Engineer: This site on an acetyltransferase from Francisella mixes exposed hydrophobic side chains with both acidic and basic ones, so a binder has to cover a greasy surface while accommodating charges of either sign. The starting design is a minibinder of 92 residues.

The target sequence: MEIRKATPQDFEKMLFIWSECISATCHFLTTSEIKKLEKIFEEKHLVDPEIQYFVQAVDGEVFGFACIKGKDLLFSPVDPRLFGKGLGEKMIEFLFREHGIDTTYVYSSDMHSLAFYTALGFVVEDKIEDIFFDNPYEINKLKLLISPVEAADKIAAKGKTPF

The starting binder: SKEEKLELVKNMFKVLFDALEEAKNDPEKMKDFKKLYEGGKEVLELVKNELTKEELINAAVDGFAESDADSEPALELFVSLVSFIKEIDKQN

Here is the predicted structure of the unmutated complex.
């Protein structure tokens, strides 16, 4: 599976995956709130020149993506049918190695994502309001306790170990 | 019907992922898996003019989702299957 910079041709699929992922993981959001978040994502974040996007694709078929700003991973949705199939680990390993990601953000109510990042070496540094989407939901700011290279090496070692 | 064929193809994908997961560390089972994989590709060739690439890719995603497979070899199989579906020639 290739991880590459997103192009404008990927944006429609990225929005679809993001919407499906939010619907599957953020049950505390209403349909109206999700639609509001889609609009903010499309109109504000997709056009922000400081944000970089990377897609996970097979011959142009996109199955996940990541959104980064500096060393901050803003979010990394995956087709919900592929949860637990290794796509998240592959994406974050790439981000650790190539971009030195050391910070991410998870809604306090999203225990699935919190467990995922905690297993990778992130810990809660702070709790903040959702300034990204202008809603009242609490976000955990997570900070990596080890270096990004060490975290990437731990992921690579697990992938080579027979389970 | 078309729905029945899609369900059979999805179940075929599920069987492939489960078989690989059992065979990934067993050379004798890997020989059986490789035969099953080649048979799966032949089924895809047989249905390529009845089912769209989008429908086949969704079936592969659903089959993978329904399987117990979660290993790196299983993800590699998924990539190989999607790539094969993308390369299938619908003009023939």
């Amino acid at each position: 599976m290739e991880i590459r910079k997103a192009t404008p041709q990927d944006f429609e699929k990225m929005l679809f995956i993001w919407s499906e992922c939010i619907s599957a993981t953020c049950h505390f959001l209403t349909t109206s709130e999700i639609k509001k978040l889609e609009k903010i994502f499309e109109e504000k974040h997709l056009v922000d020149p400081e944000i970089q996007y990377f897609v996970q694709a097979v011959d142009g078929e996109v199955f996940g993506f990541a959104c980064i700003k500096g060393k901050d991973l803003l979010f990394s949705p995956v087709d919900p049918r592929l949860f637990g199939k290794g796509l998240g680990e592959k994406m974050i390993e790439f981000l650790f190695r190539e971009h030195g990601i050391d910070t991410t953000y998870v809604y306090s109510s999203d225990m699935h994502s919190l467990a995922f990042y905690t297993a990778l070496g992130f810990v809660v540094e702070d709790k903040i309001e959702d300034i990204f989407f202008d809603n009242p939901y609490e976000i955990n700011k997570l900070k990596l306790l080890i270096s990004p290279v060490e975290a990437a090496d731990k992921i690579a070692a697990k992938g080579k170990t027979p389970f | 019907s078309k729905e029945e064929k899609l369900e059979l193809v999805k179940n075929m994908f599920k069987v492939l992922f489960d078989a690989l997961e059992e065979a990934k560390n067993d050379p004798e089972k890997m020989k059986d898996f490789k035969k099953l994989y080649e048979g799966g590709k032949e089924v895809l060739e047989l249905v390529k003019n009845e089912l769209t690439k989008e429908e086949l890719i969704n079936a592969a995603v659903d089959g993978f989702a329904e399987s117990d497979a979660d290993s790196e070899p299983a993800l590699e199989l998924f990539v190989s299957l999607v790539s094969f579906i993308k390369e299938i020639d619908k003009q023939n």

Analyst: The structures and binding effects we discuss are all computed, and none is measured. Each round makes substitutions in the best binder so far, called the reference, and is judged against it.

Engineer: The first round is N58R/F64V. Binder N58 hydrogen-bonds to target R81, while F64 rests against target L82 and K85, with a backbone hydrogen bond to K85. Is weaker binding predicted?

Analyst: Yes, weaker binding is predicted, so the starting design stays. R58 puts a positive charge beside target R81, and V64 keeps K85 but loses L82. Repulsion and lost packing could each contribute.

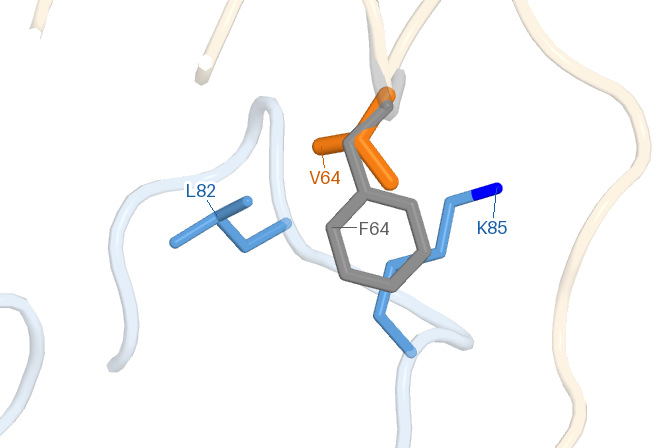
F64V beside target L82 and K85, with the old side chain gray, the new one orange and target residues blue. Throughout, dashed lines are the polar contacts of just the one model drawn; the text follows the consensus of the predictions, so the two can differ.

Engineer: Next is L46E, in helix 2, where the leucine has no steady contact with the target. Does it leave predicted affinity intact?

Analyst: Predicted affinity actually increases, and L46E is carried forward in the new reference. The glutamate has no steady target contact either, so the contacts don't explain the gain.

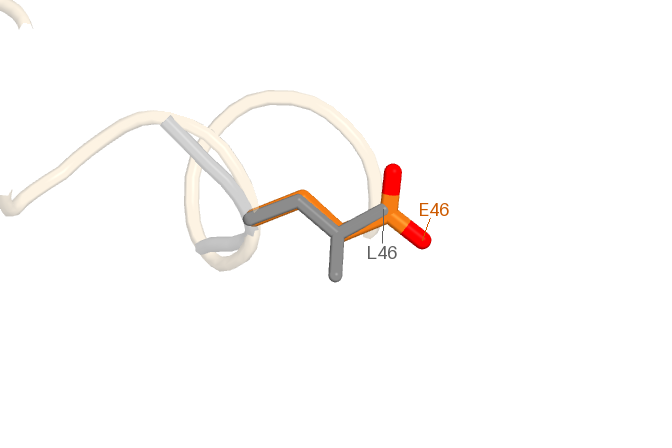
L46E, with no target residue near enough to draw.

Engineer: P73E replaces a helix 4 proline that lies against target T161. Is that an improvement?

Analyst: No, predicted binding is neither better nor worse, and the reference stays. E73 has no lasting partner on the target, which suggests that the T161 contact contributes little.

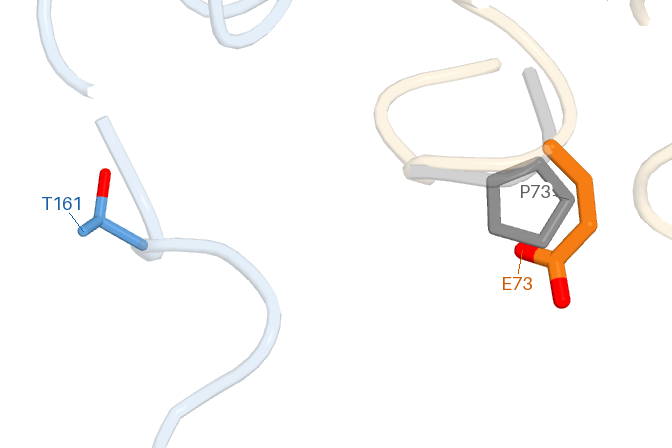
P73E with target T161.

Engineer: Assess D62P/F78I for a gain or loss of predicted affinity. Binder D62, in helix 3, forms a salt bridge with target R81, and F78, in helix 4, nestles against target M1, F63 and L82.

Analyst: A large loss is predicted, and the variant is dropped. It cannot be placed reliably on the target. Proline removes the charge and may distort the helix, while isoleucine probably covers less surface than the ring. Their effects can't be separated here.

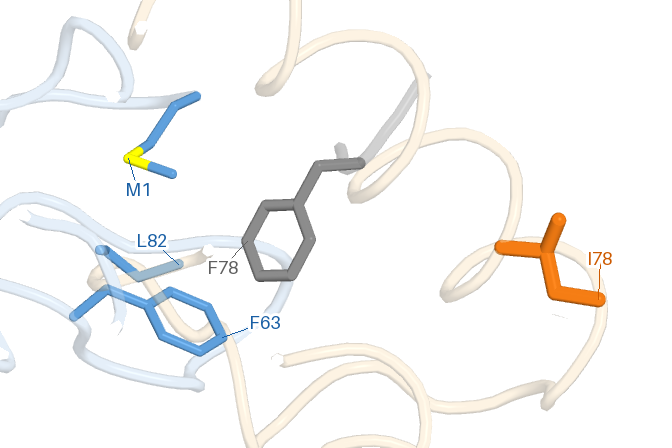
F78I with target M1, F63 and L82, the variant laid onto the reference's pose.

Engineer: V61L/F64A changes two helix 3 residues. Binder V61 touches target F63, R81 and L82, and F64 covers target L82 and K85. Would this variant outcompete the reference?

Analyst: No, it is predicted to lose. L61 additionally reaches target D79, but A64 retains only the backbone bond to K85. Helix 4 also loses contacts with target M1, D59 and G86. Removing the ring is a plausible cause, though the larger leucine might also shift the fit.

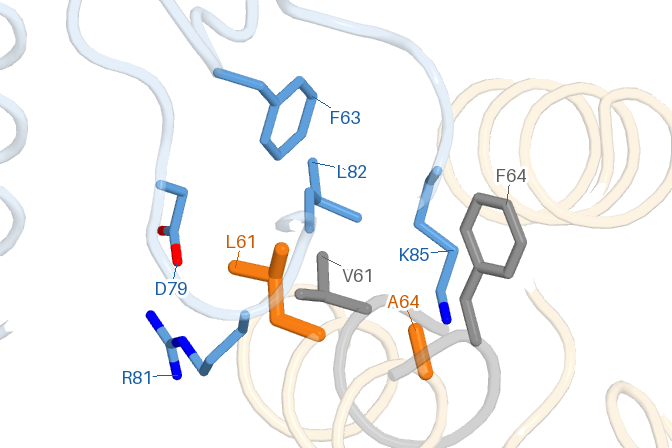
V61L/F64A with target F63, D79, R81, L82 and K85.

Engineer: N25D alters a binder loop residue with no stable target contact. Is poorer binding expected?

Analyst: No, comparable binding is expected, and it isn't kept. D25 also lacks a steady partner, so its charge probably matters little. Binder L75 loses touch with target G86 at no apparent cost.

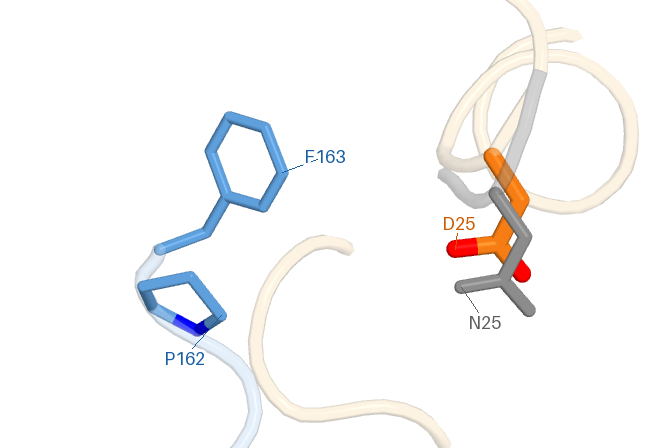
N25D with target P162 and F163.

Engineer: N25D/K86S pairs that loop substitution with one in helix 4, where K86 lies against target D59 and E61 and forms a salt bridge with E61. Is computed affinity intact?

Analyst: Yes, predicted affinity is intact, and the reference is unchanged. S86 touches only target D59, but binder K53 now bridges to target E61. That may compensate, or the original bridge may be worth little, as is common for charges exposed to water.

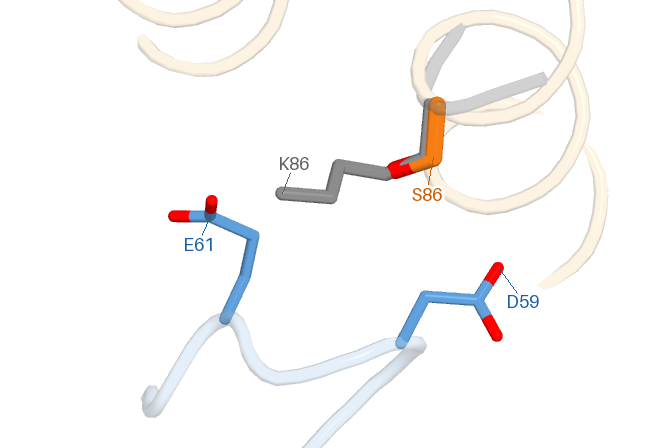
K86S with target D59 and E61.

Engineer: D26L/A69V changes two loop residues. Binder D26 has no steady target partner, and A69 has a backbone hydrogen bond to target K85. Does predicted binding improve?

Analyst: No, it is modelled as about equal, so neither is retained. L26 stays out of steady contact and V69 keeps the bond, plausibly because a backbone interaction can survive a change of side chain.

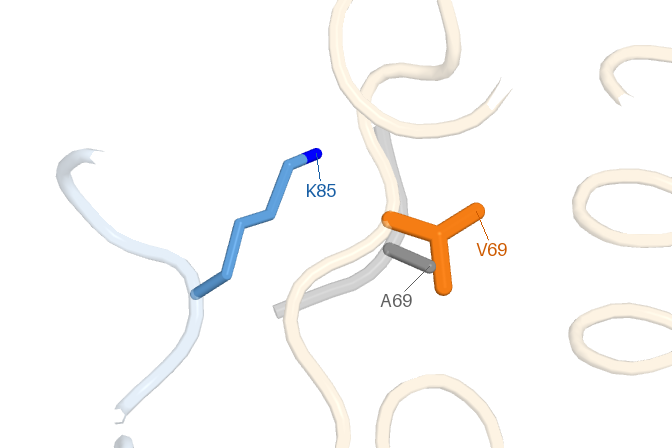
A69V with target K85.

Engineer: Is F64V/A65E predicted to gain or lose affinity? Binder F64 sits on target L82 and K85, and A65 on target R81.

Analyst: It is expected to lose a great deal. V64 again gives up L82, and E65 touches R81 without forming a salt bridge. Hydrogen bonds from binder S67 to target K85 and binder S83 to target D59 disappear, while contacts with target F163 appear. The binder may be sitting differently, and either substitution could be responsible.

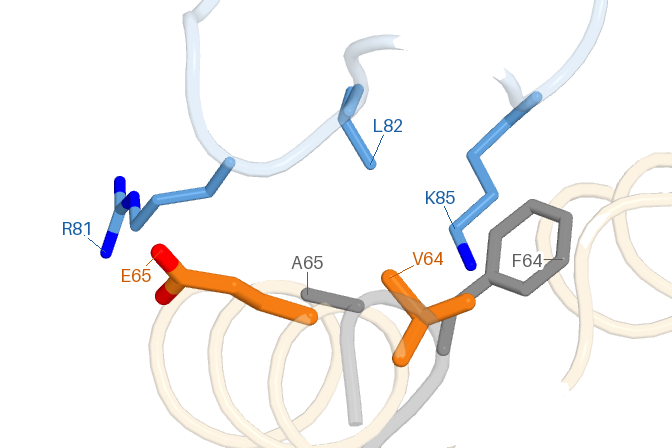
F64V/A65E with target R81, L82 and K85.

Engineer: N25I/F78P changes the loop asparagine, which has no regular partner, and the ring that meets target M1, F63 and L82. Would it outcompete the reference?

Analyst: No, it is predicted to lose by a wide margin, with no dependable bound arrangement. Proline removes the ring and cannot donate a helical backbone hydrogen bond. That makes it the likelier cause, although N25I isn't tested alone.

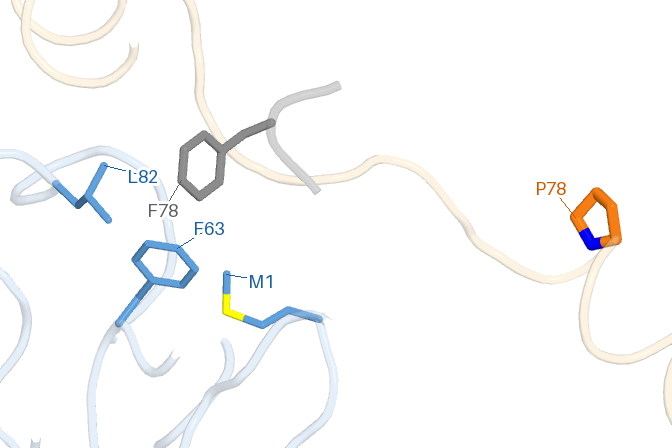
F78P with target M1, F63 and L82, the variant superimposed on the reference's pose.

Engineer: Now S67E/F78D. Binder S67, in a loop, makes a backbone hydrogen bond to target K85, and F78 has those same hydrophobic partners. Is weaker binding expected?

Analyst: Yes, far weaker binding is predicted, and the placement is too uncertain to read contacts from. Aspartate at 78 would have to shed water to sit among hydrophobic residues, which is probably costly. S67E may add to the loss.

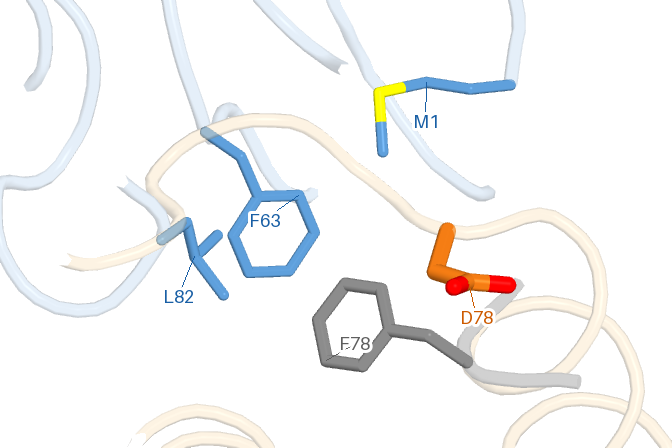
F78D with target M1, F63 and L82, the variant overlaid on the reference's pose.

Engineer: S83R replaces a helix 4 serine that hydrogen-bonds to target D59. Does modelled affinity survive?

Analyst: Yes, it is predicted to hold, and the reference still carries only L46E. R83 just grazes target V58 and D59, with no salt bridge. The serine's bond seems dispensable, and a nearby opposite charge brings no automatic reward.

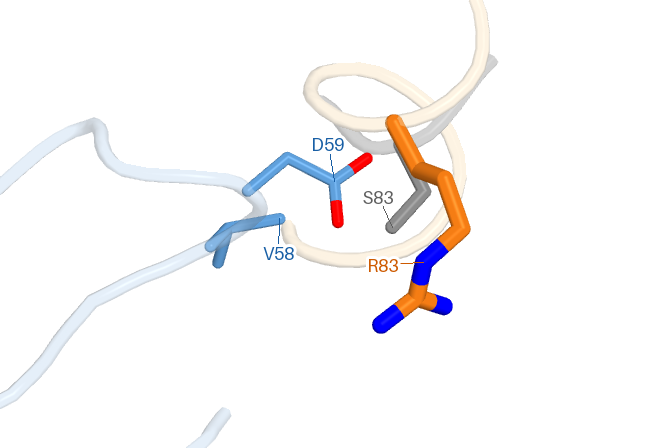
S83R with target V58 and D59.

Engineer: In A65L/K86I, the original alanine touches target R81, and the lysine touches target D59 and pairs with E61. Is this an improvement?

Analyst: No, a regression is predicted. L65 still meets R81. I86 contacts target V58, D59 and E61 without the salt bridge, while binder K53 and K90 pair with target E61 and D59, respectively. Since serine was tolerated at 86, the lost bridge alone is a poor explanation. Bulk at 65, or a greasy side chain beside the acids, may be the trouble.

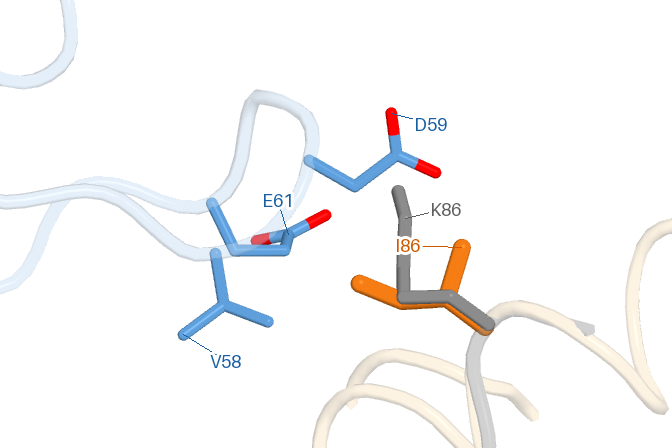
K86I with target V58, D59 and E61.

Engineer: Assess F64Q/D70S. Binder F64 lies across target L82 and K85, while loop residue D70 only brushes target G84. Gain or loss?

Analyst: A large predicted loss, with no trustworthy bound structure. Polar glutamine is probably a poor substitute for a ring against leucine, though removing the aspartate could also unsettle the loop.

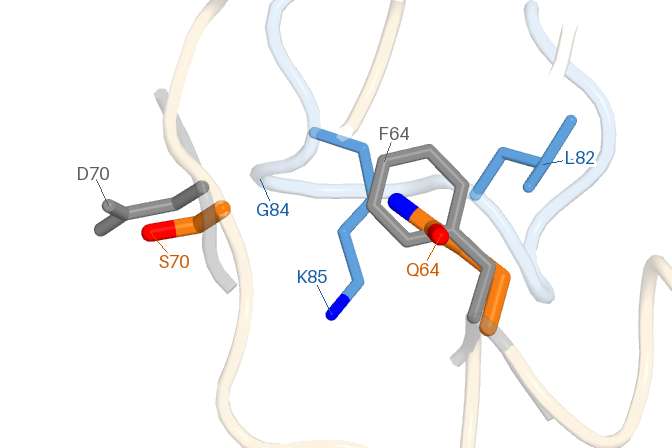
F64Q/D70S with target L82, G84 and K85.

Engineer: D26N/F64R changes a loop residue without a steady partner, along with that same ring on target L82 and K85. Would it outcompete the reference?

Analyst: No, it is expected to lose. N26 makes no steady contact. R64 preserves the packing and the backbone bond, but brings a positive charge near target K85, and binder S83 loses its bond to target D59. The long side chain may partly replace the ring while paying for repulsion.

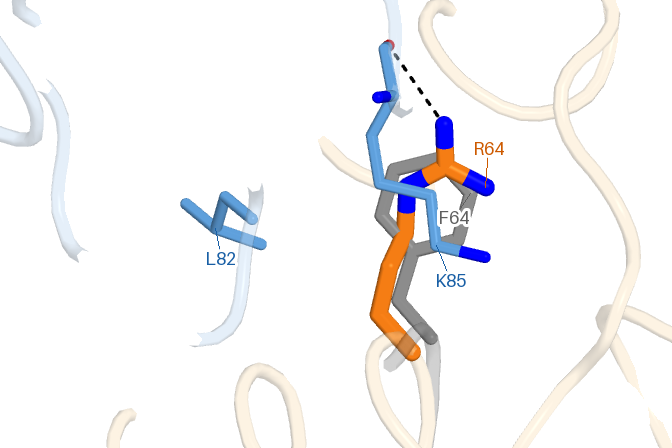
F64R with target L82 and K85.

Engineer: F64Y/A65S alters neighbours in helix 3, with F64 on target L82 and K85 and A65 on target R81. Is it expected to bind less well than the reference?

Analyst: No, better binding is predicted, and both substitutions are carried forward. Y64 keeps the packing and the backbone bond to K85. S65 still touches target R81 and adds a hydrogen bond to its backbone, while binder L75 trades target G86 for target K90. Keeping a ring while adding a small hydrogen-bond donor may explain the gain, but neither substitution can be credited alone.

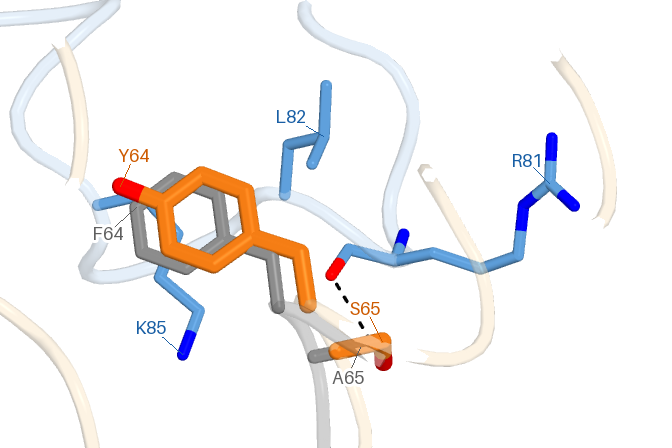
F64Y/A65S with target R81, L82 and K85.

Engineer: Which design is best overall?

Analyst: L46E/F64Y/A65S, which is predicted to bind far better than the start and has a confidently modelled interface.

Its sequence: SKEEKLELVKNMFKVLFDALEEAKNDPEKMKDFKKLYEGGKEVLEEVKNELTKEELINAAVDGYSESDADSEPALELFVSLVSFIKEIDKQN

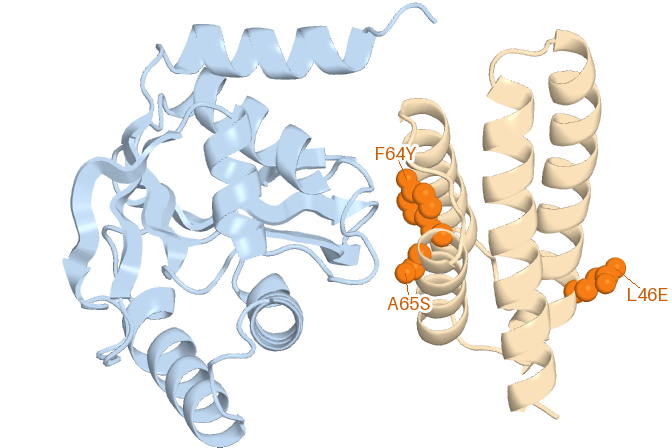
The final complex, with the target pale blue, the binder pale orange and side chains that differ from the start as orange spheres.

Engineer: What does this target want from a binder?

Analyst: The predictions favor a hydrophobic face on helices 3 and 4. Binder I57, V61, L75, F78, V79 and V82 together cover target M1, V58, F63, L82 and L87. They favor phenylalanine at binder position 78 and an aromatic ring at 64, with a small residue at 65, tyrosine and serine being the best pair tried. Glutamate is preferred to leucine at 46, for reasons the contacts don't reveal.

Around that face, binder N58, D62 and S65 engage target R81, backbone groups at 64, 67 and 69 hold target K85, and E72 pairs with target K90. Binder positions 83 and 86 face the target's acids and tolerate some polar alternatives.

The predictions argue against proline within the contacting stretches of helix, positive charge beside target R81 or K85, larger residues at 65, and giving up either ring. Those warnings all come from paired substitutions, so each is an inference, firmest for the rings, where losses recur with different partners.